Q: The target is a bacterial Cupin 2 conserved barrel domain-containing protein.

Target sequence: MPKKSYKENLVDKPAYEVGSQQVIKGRQNPTMTFMSNDLVPGSNAYIEIGWIYEMPSPNPHIGIHTHDYPEIVLHIGTDPKNPEYLGGKIEFTVGDEKLVIEKTSALFIPKGVKHGPLTWKSVVKPHIQMVVMPGAGTIKESNPAGYLPSAKNKRKTKRSS

Starting binder: RVTYEEQLARFERAVARVREELAAEPGGEAALERLERQAAKGRERLRRMFERDPDVSNRPGISEEDLARMLEWVAEQ

All structures and outcomes here are computed predictions, unverified by measurement.

What happens to the binder with glutamine in place of Leu46, alanine in place of Gly61, glutamate in place of Leu67 and alanine in place of Trp73?

A: It comes out far behind in the prediction, with no reliable placement on the target. Trp73 rests against the target's Tyr16 and Pro30, a surface alanine is too small to cover. That may contribute, as may making both helical leucines polar.

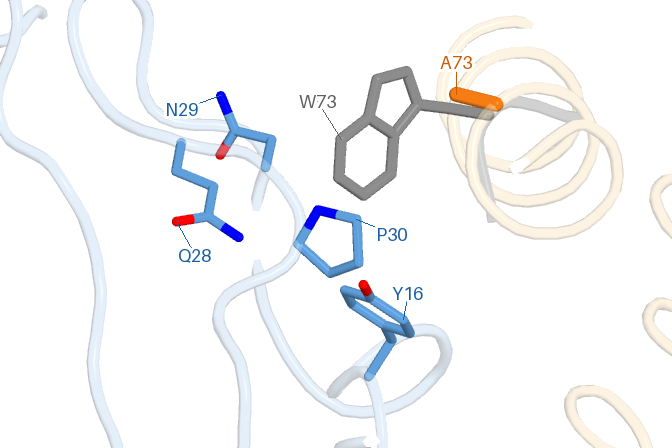
Alanine (orange) in place of Trp73 (gray), overlaid on the earlier pose, with target Tyr16, Gln28, Asn29 and Pro30 in blue. Here and below, any dashes link polar atoms that lie close in one sampled model; a bond that most other predictions lack is treated as absent in the text.

Q: What about asparagine in place of Asp53, glutamate in place of Asp55, histidine in place of Gly61 and valine in place of Gln77?

A: Predicted affinity decreases, and the binder's position becomes uncertain. Originally, Gly61 makes a backbone hydrogen bond to target Gln22, while Gln77 makes one to target Lys13 and lies against Tyr16. Histidine may disfavor a loop shape that glycine allows.

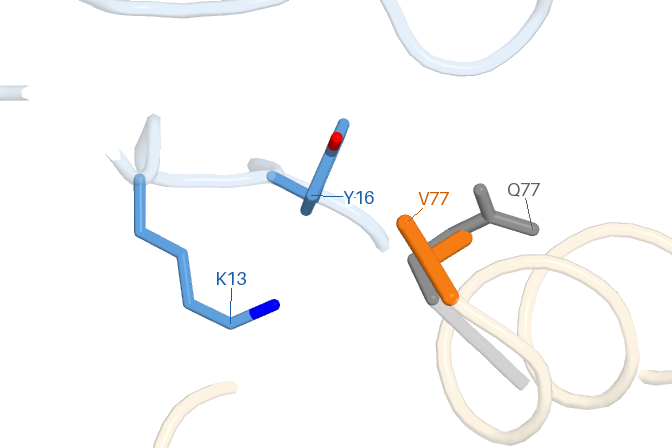
Valine in place of Gln77, with target Lys13 and Tyr16.

Q: And isoleucine in place of Arg52, glutamine in place of Asn58, glutamate in place of Met70 and phenylalanine in place of Leu71?

A: The modelled interface deteriorates sharply, leaving no trustworthy pose. Met70 nestles among the target's Val18, Val23, Asn29 and Pro30, and Leu71 also meets Val18. Burying a charge in that largely nonpolar patch is probably costly.

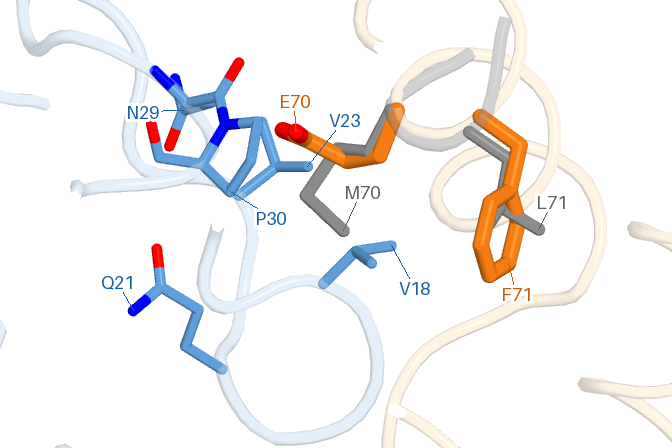
Glutamate in place of Met70 and phenylalanine in place of Leu71, overlaid on the earlier pose near target Val18, Val23 and Pro30.

Q: How about lysine in place of Arg1, asparagine in place of Arg48, glutamine in place of Asp53 and phenylalanine in place of Arg59?

A: The prediction is about level, so the starting design remains the current lead. The binder shifts, losing Arg48's salt bridge to target Asp38 and Arg59's contact with target Leu148, while its Ile62 gains target Gly19. Neither lost contact appears essential.

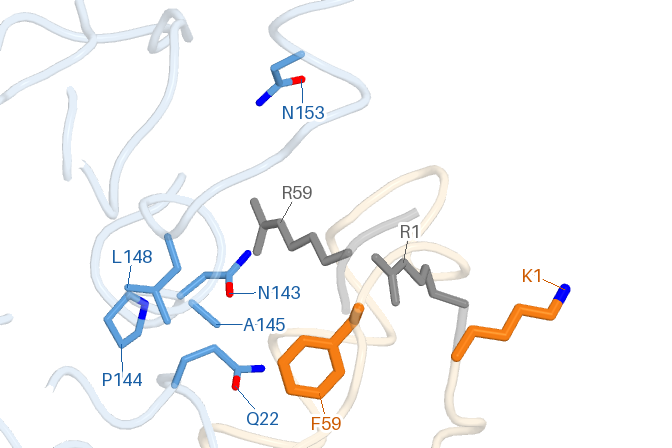
Phenylalanine in place of Arg59 and lysine in place of Arg1, with target Gln22, Asn143 and Leu148.

Q: What does glutamate in place of Arg52 do alone?

A: Predicted affinity hardly changes, and the replacement is not kept. Arginine only grazes target Ile139; in a shifted pose, glutamate lies against target Lys140 and forms a backbone hydrogen bond with it. Added contacts need not bring a net gain.

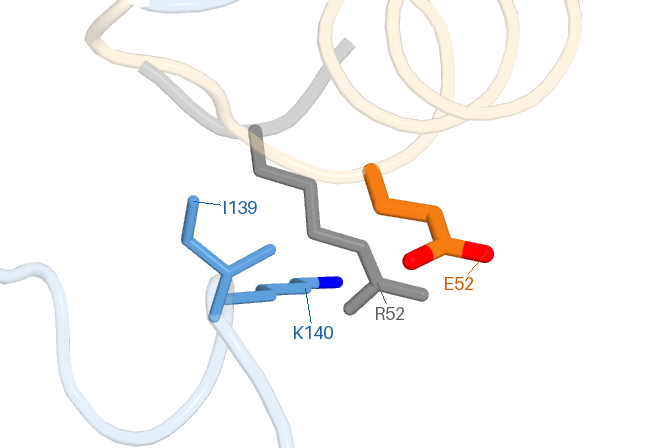
Glutamate in place of Arg52, with target Ile139 and Lys140.

Q: What follows from methionine in place of Phe11, leucine in place of Gln38, lysine in place of Ile62 and glutamate in place of Asp66?

A: This step is expected to hurt badly, and no dependable pose emerges. The original residues all touch one target loop: Phe11 at Gly19, Gln38 at Tyr16, Ile62 at Ser20 and Gln21, and Asp66 at Val23. Changing them together may spoil the fit along it.

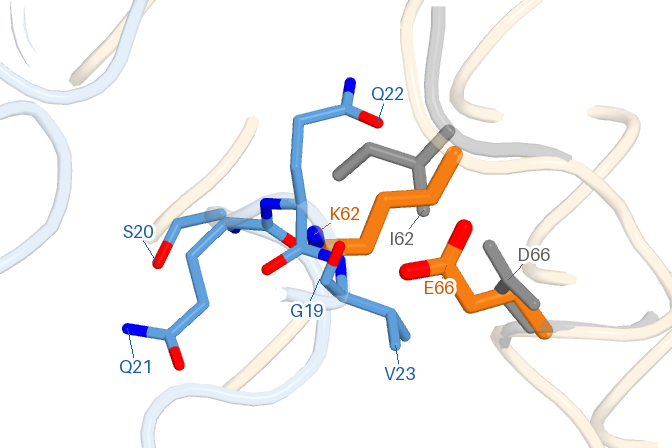
Lysine in place of Ile62 and glutamate in place of Asp66, overlaid on the earlier pose beside target Gly19 through Val23.

Q: And tyrosine in place of Lys41?

A: Predicted affinity increases, making this the current lead. Lys41, in the binder's second helix, has no lasting target contact. Tyrosine lies against the target's Ala15 and Glu17 and hydrogen bonds to Glu17, so a ring with a polar tip seems to suit this spot. Nearby, binder Gln38 gains a hydrogen bond to target Tyr16's backbone, while binder Arg45 loses its packing against Glu17 but keeps their salt bridge.

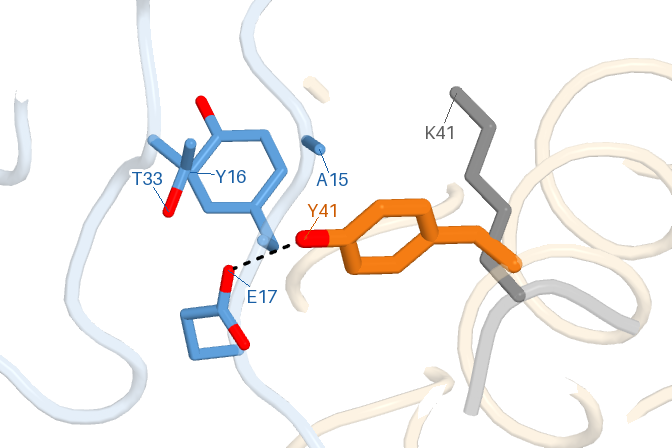
Tyrosine in place of Lys41, with target Ala15, Tyr16 and Glu17.

Q: What about glycine in place of Arg1, alanine in place of Gly42, lysine in place of Arg45 and glutamate in place of Arg52?

A: This comes out ahead in the prediction, and all four join Tyr41 in the current lead. Lys45 retains the salt bridge to target Glu17 and the contact with Ser20, adding packing against Glu17 and a hydrogen bond to target Tyr46. Glu52 meets target Lys140, though it makes little difference alone earlier. Ala42 skims target Gly19 and may steady the helix, while position 1 stays clear. No single replacement can take the credit.

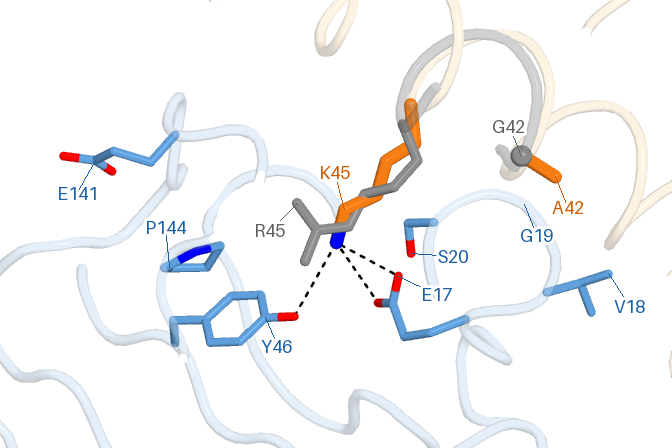
Lysine in place of Arg45 and alanine in place of Gly42, with target Glu17, Gly19, Ser20 and Tyr46.

Q: How does the binder fare with asparagine in place of Met49, proline in place of Val56, leucine in place of Arg59 and phenylalanine in place of Met70?

A: Predicted affinity decreases greatly. Phe70 keeps methionine's partners, but Asn49 trades packing against target Ser20 and Ser142 for a hydrogen bond to Ser20's backbone, and Leu59 loses target Asn143. The binder shifts: its Pro60 gains target Gln22, but its Arg48, Gly61 and Val74 lose their links to Asp38, Gln22 and Pro30, respectively. The damage seems widely spread.

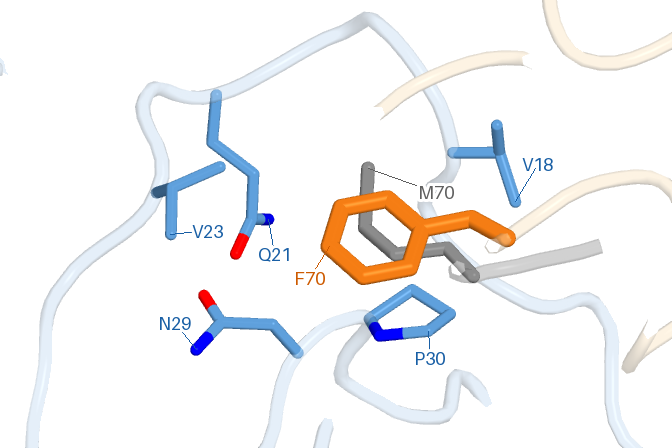
Phenylalanine in place of Met70, with target Val18, Val23, Asn29 and Pro30.

Q: And with glutamate in place of Tyr41, phenylalanine in place of Ala42, arginine in place of Lys45 and phenylalanine in place of Met70?

A: It falls far behind in the prediction and cannot be placed reliably. Glu41 removes the helpful ring and would put negative charge near target Glu17. Phenylalanine at 42 may also crowd the target loop around Gly19.

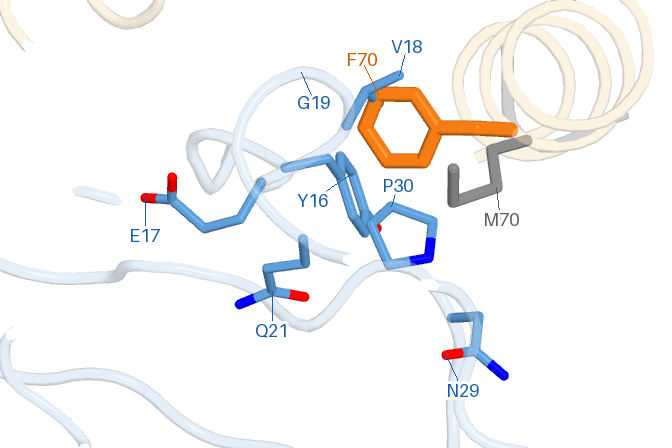
Phenylalanine in place of Met70, overlaid on the earlier pose near target Val18, Asn29 and Pro30.

Q: What comes of tyrosine in place of Phe11, glutamate in place of Ala42, tyrosine in place of Met49 and glycine in place of Leu71?

A: The modelled interface deteriorates severely. Glu42 hydrogen bonds to the backbone of target Val18 and Gly19, but sits near Glu17, which probably repels it. Gly71 gives up leucine's contact with Val18 and may loosen the third helix. As the pose moves, Tyr49 meets target Pro144 instead of Ser20 and Ser142, and Glu52 leaves target Lys140.

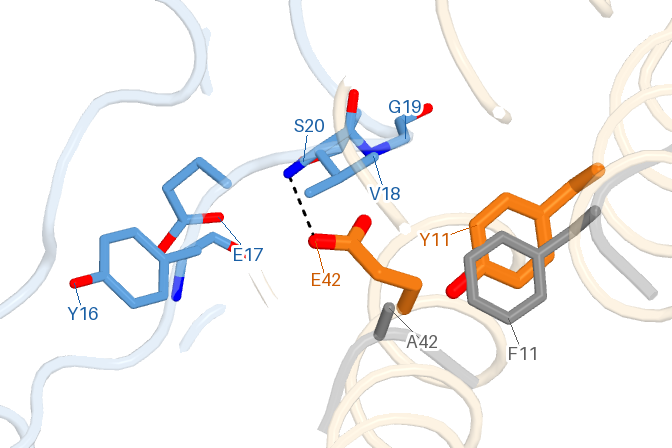
Glutamate in place of Ala42 and tyrosine in place of Phe11, with target Glu17, Val18 and Gly19.

Q: What about alanine in place of Arg69?

A: Predicted affinity stays about the same, and the current lead stands. Neither side chain holds a contact with the target. Binder Pro60 picks up target Pro149, without evident benefit.

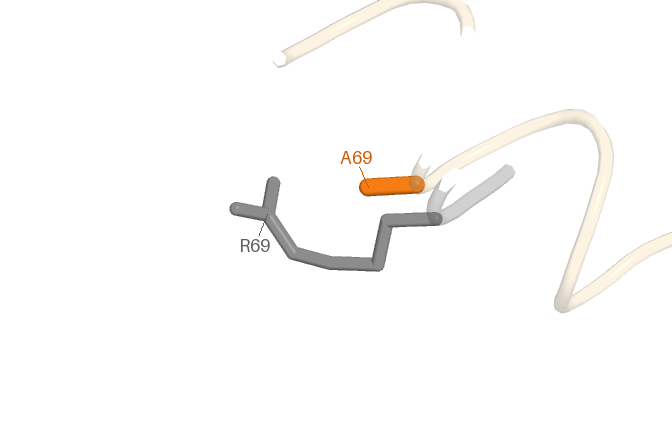
Alanine in place of Arg69, with no target residue near enough to draw.

Q: And tyrosine in place of Glu44, arginine in place of Ser57, alanine in place of Arg69 and glutamine in place of Met70?

A: The modelled interface improves, and all four enter the current lead. Where Glu44 has no regular partner, Tyr44 leans on target Asp38 and hydrogen bonds to it. Gln70 preserves methionine's packing against target Val18, Asn29 and Pro30, loses Val23, and adds hydrogen bonds to the backbone of Gly19 and Gln21. A neutral amide seems well suited to this partly polar pocket.

The pose shifts, with binder Asp66 gaining target Gln22 and a hydrogen bond to Val23's backbone, while binder Lys45 and Met49 leave target Ser20. Arg57 stays off the target and Ala69 is neutral alone, so Tyr44 and Gln70 are the likelier contributors, though neither is isolated.

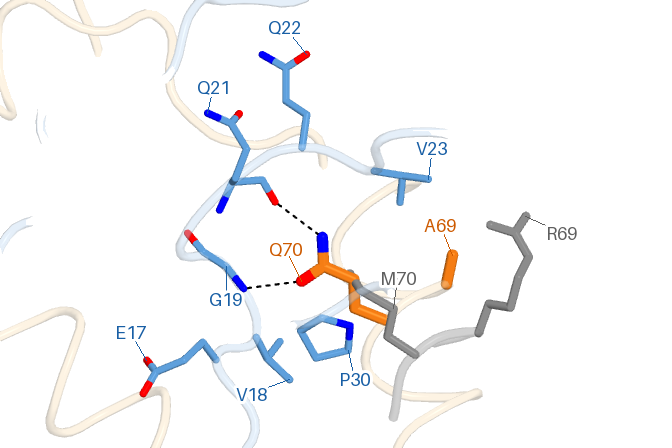
Glutamine in place of Met70 and alanine in place of Arg69, with target Val18, Gly19, Gln21 and Val23.

Q: How about arginine in place of Lys45, glutamate in place of Asp66, isoleucine in place of Leu67 and aspartate in place of Leu71?

A: These are expected to hurt greatly, and the pose is unresolved. Aspartate would bring charge to where Leu71 covers target Val18, and the longer Glu66 might lose the hydrogen bond to target Val23. Arg45 is a weaker suspect, since it pairs with target Glu17 in the starting design.

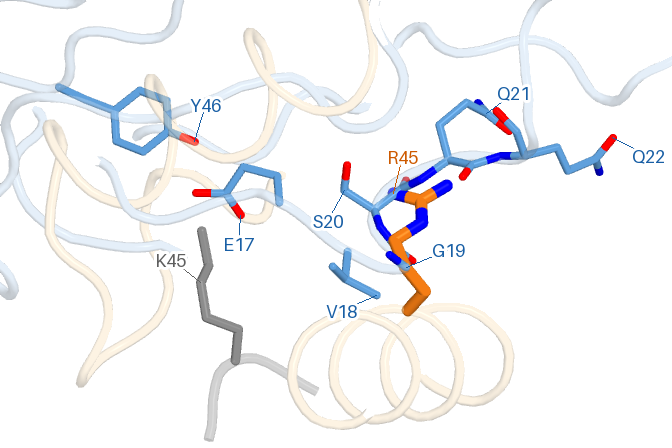
Arginine in place of Lys45, overlaid on the earlier pose near target Glu17, Ser20 and Tyr46.

Q: What happens with glutamate in place of Ala42, tyrosine in place of Glu52, leucine in place of Ile62 and aspartate in place of Gln70?

A: Predicted affinity drops steeply, with no convincing bound arrangement. Aspartate is shorter than glutamine, is charged, and lacks the amide that can donate hydrogen bonds to the target backbone. Glu42 again risks repulsion from target Glu17. The other replacements may disturb Glu52's contact with target Lys140 and Ile62's fit against target Gly19, Gln21 and Gln22.

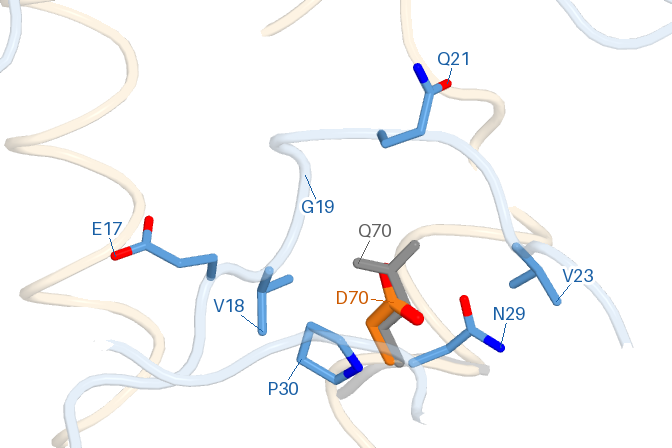
Aspartate in place of Gln70, overlaid on the earlier pose near target Val18, Gly19, Gln21 and Pro30.

Q: And serine in place of Asp53?

A: It comes out roughly even in the prediction and is not kept. Aspartate hydrogen bonds to target Asn143, whereas serine only brushes target Glu141 and Pro144; binder Pro60 meanwhile gains target Asn153. That hydrogen bond appears dispensable.

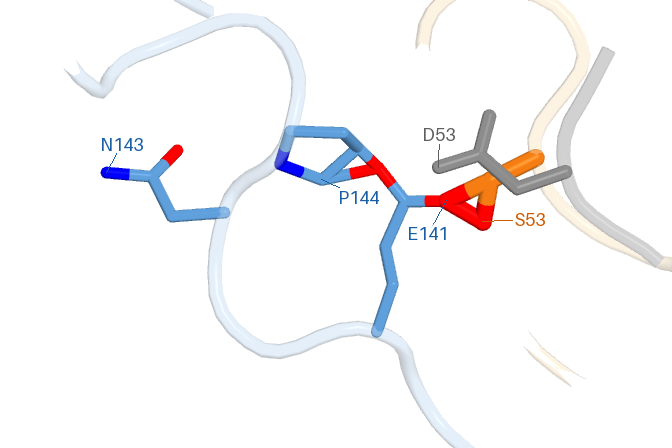
Serine in place of Asp53, with target Glu141, Asn143 and Pro144.

Q: Which design is best overall?

A: The one from the step introducing Tyr44 and Gln70. It comes out far ahead of the start in the prediction, with a confidently modelled interface, and carries Gly1, Tyr41, Ala42, Tyr44, Lys45, Glu52, Arg57, Ala69 and Gln70.

Its sequence: GVTYEEQLARFERAVARVREELAAEPGGEAALERLERQAAYARYKLRRMFEEDPDVRNRPGISEEDLAAQLEWVAEQ

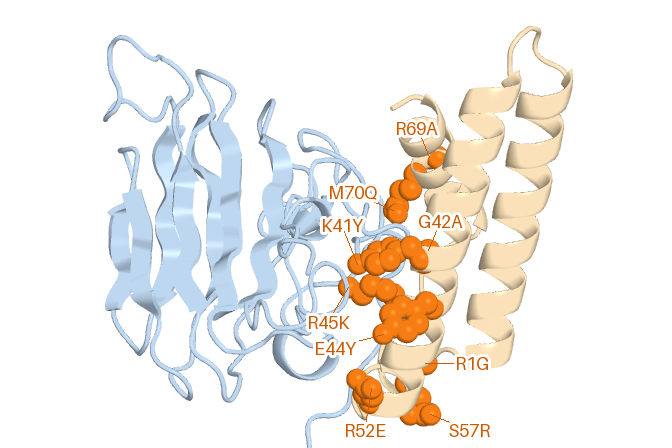
The whole final complex, with the target pale blue, the binder pale orange and side chains that differ from the start as orange spheres.

Q: What does this target want from a binder?

A: The predictions favor a close fit around the target loop from Ala15 to Val23, together with Pro30. On the binder's second helix, that means tyrosine at 41 against Ala15 and Glu17, the only gain traced to a single replacement. The favored arrangement also has glutamine at 38 for target Tyr16, a small residue at 42, tyrosine at 44 for target Asp38 and lysine at 45 for Glu17.

Further along, the predictions favor keeping binder Ile62 and Asp66 against the target's Gln21 to Val23 stretch, and a neutral side chain at 70 that can both pack and hydrogen bond. Nonpolar Leu71, Trp73 and Val74 cover the target's Val18, Tyr16 and Pro30. Binder positions 1, 48, 53 and 69 look more forgiving.

The predictions disfavor designs with acidic residues at 41 or 42, negative charge at 70 or 71, or very small residues at 71 or 73, although each warning is inferred from replacements made in combination.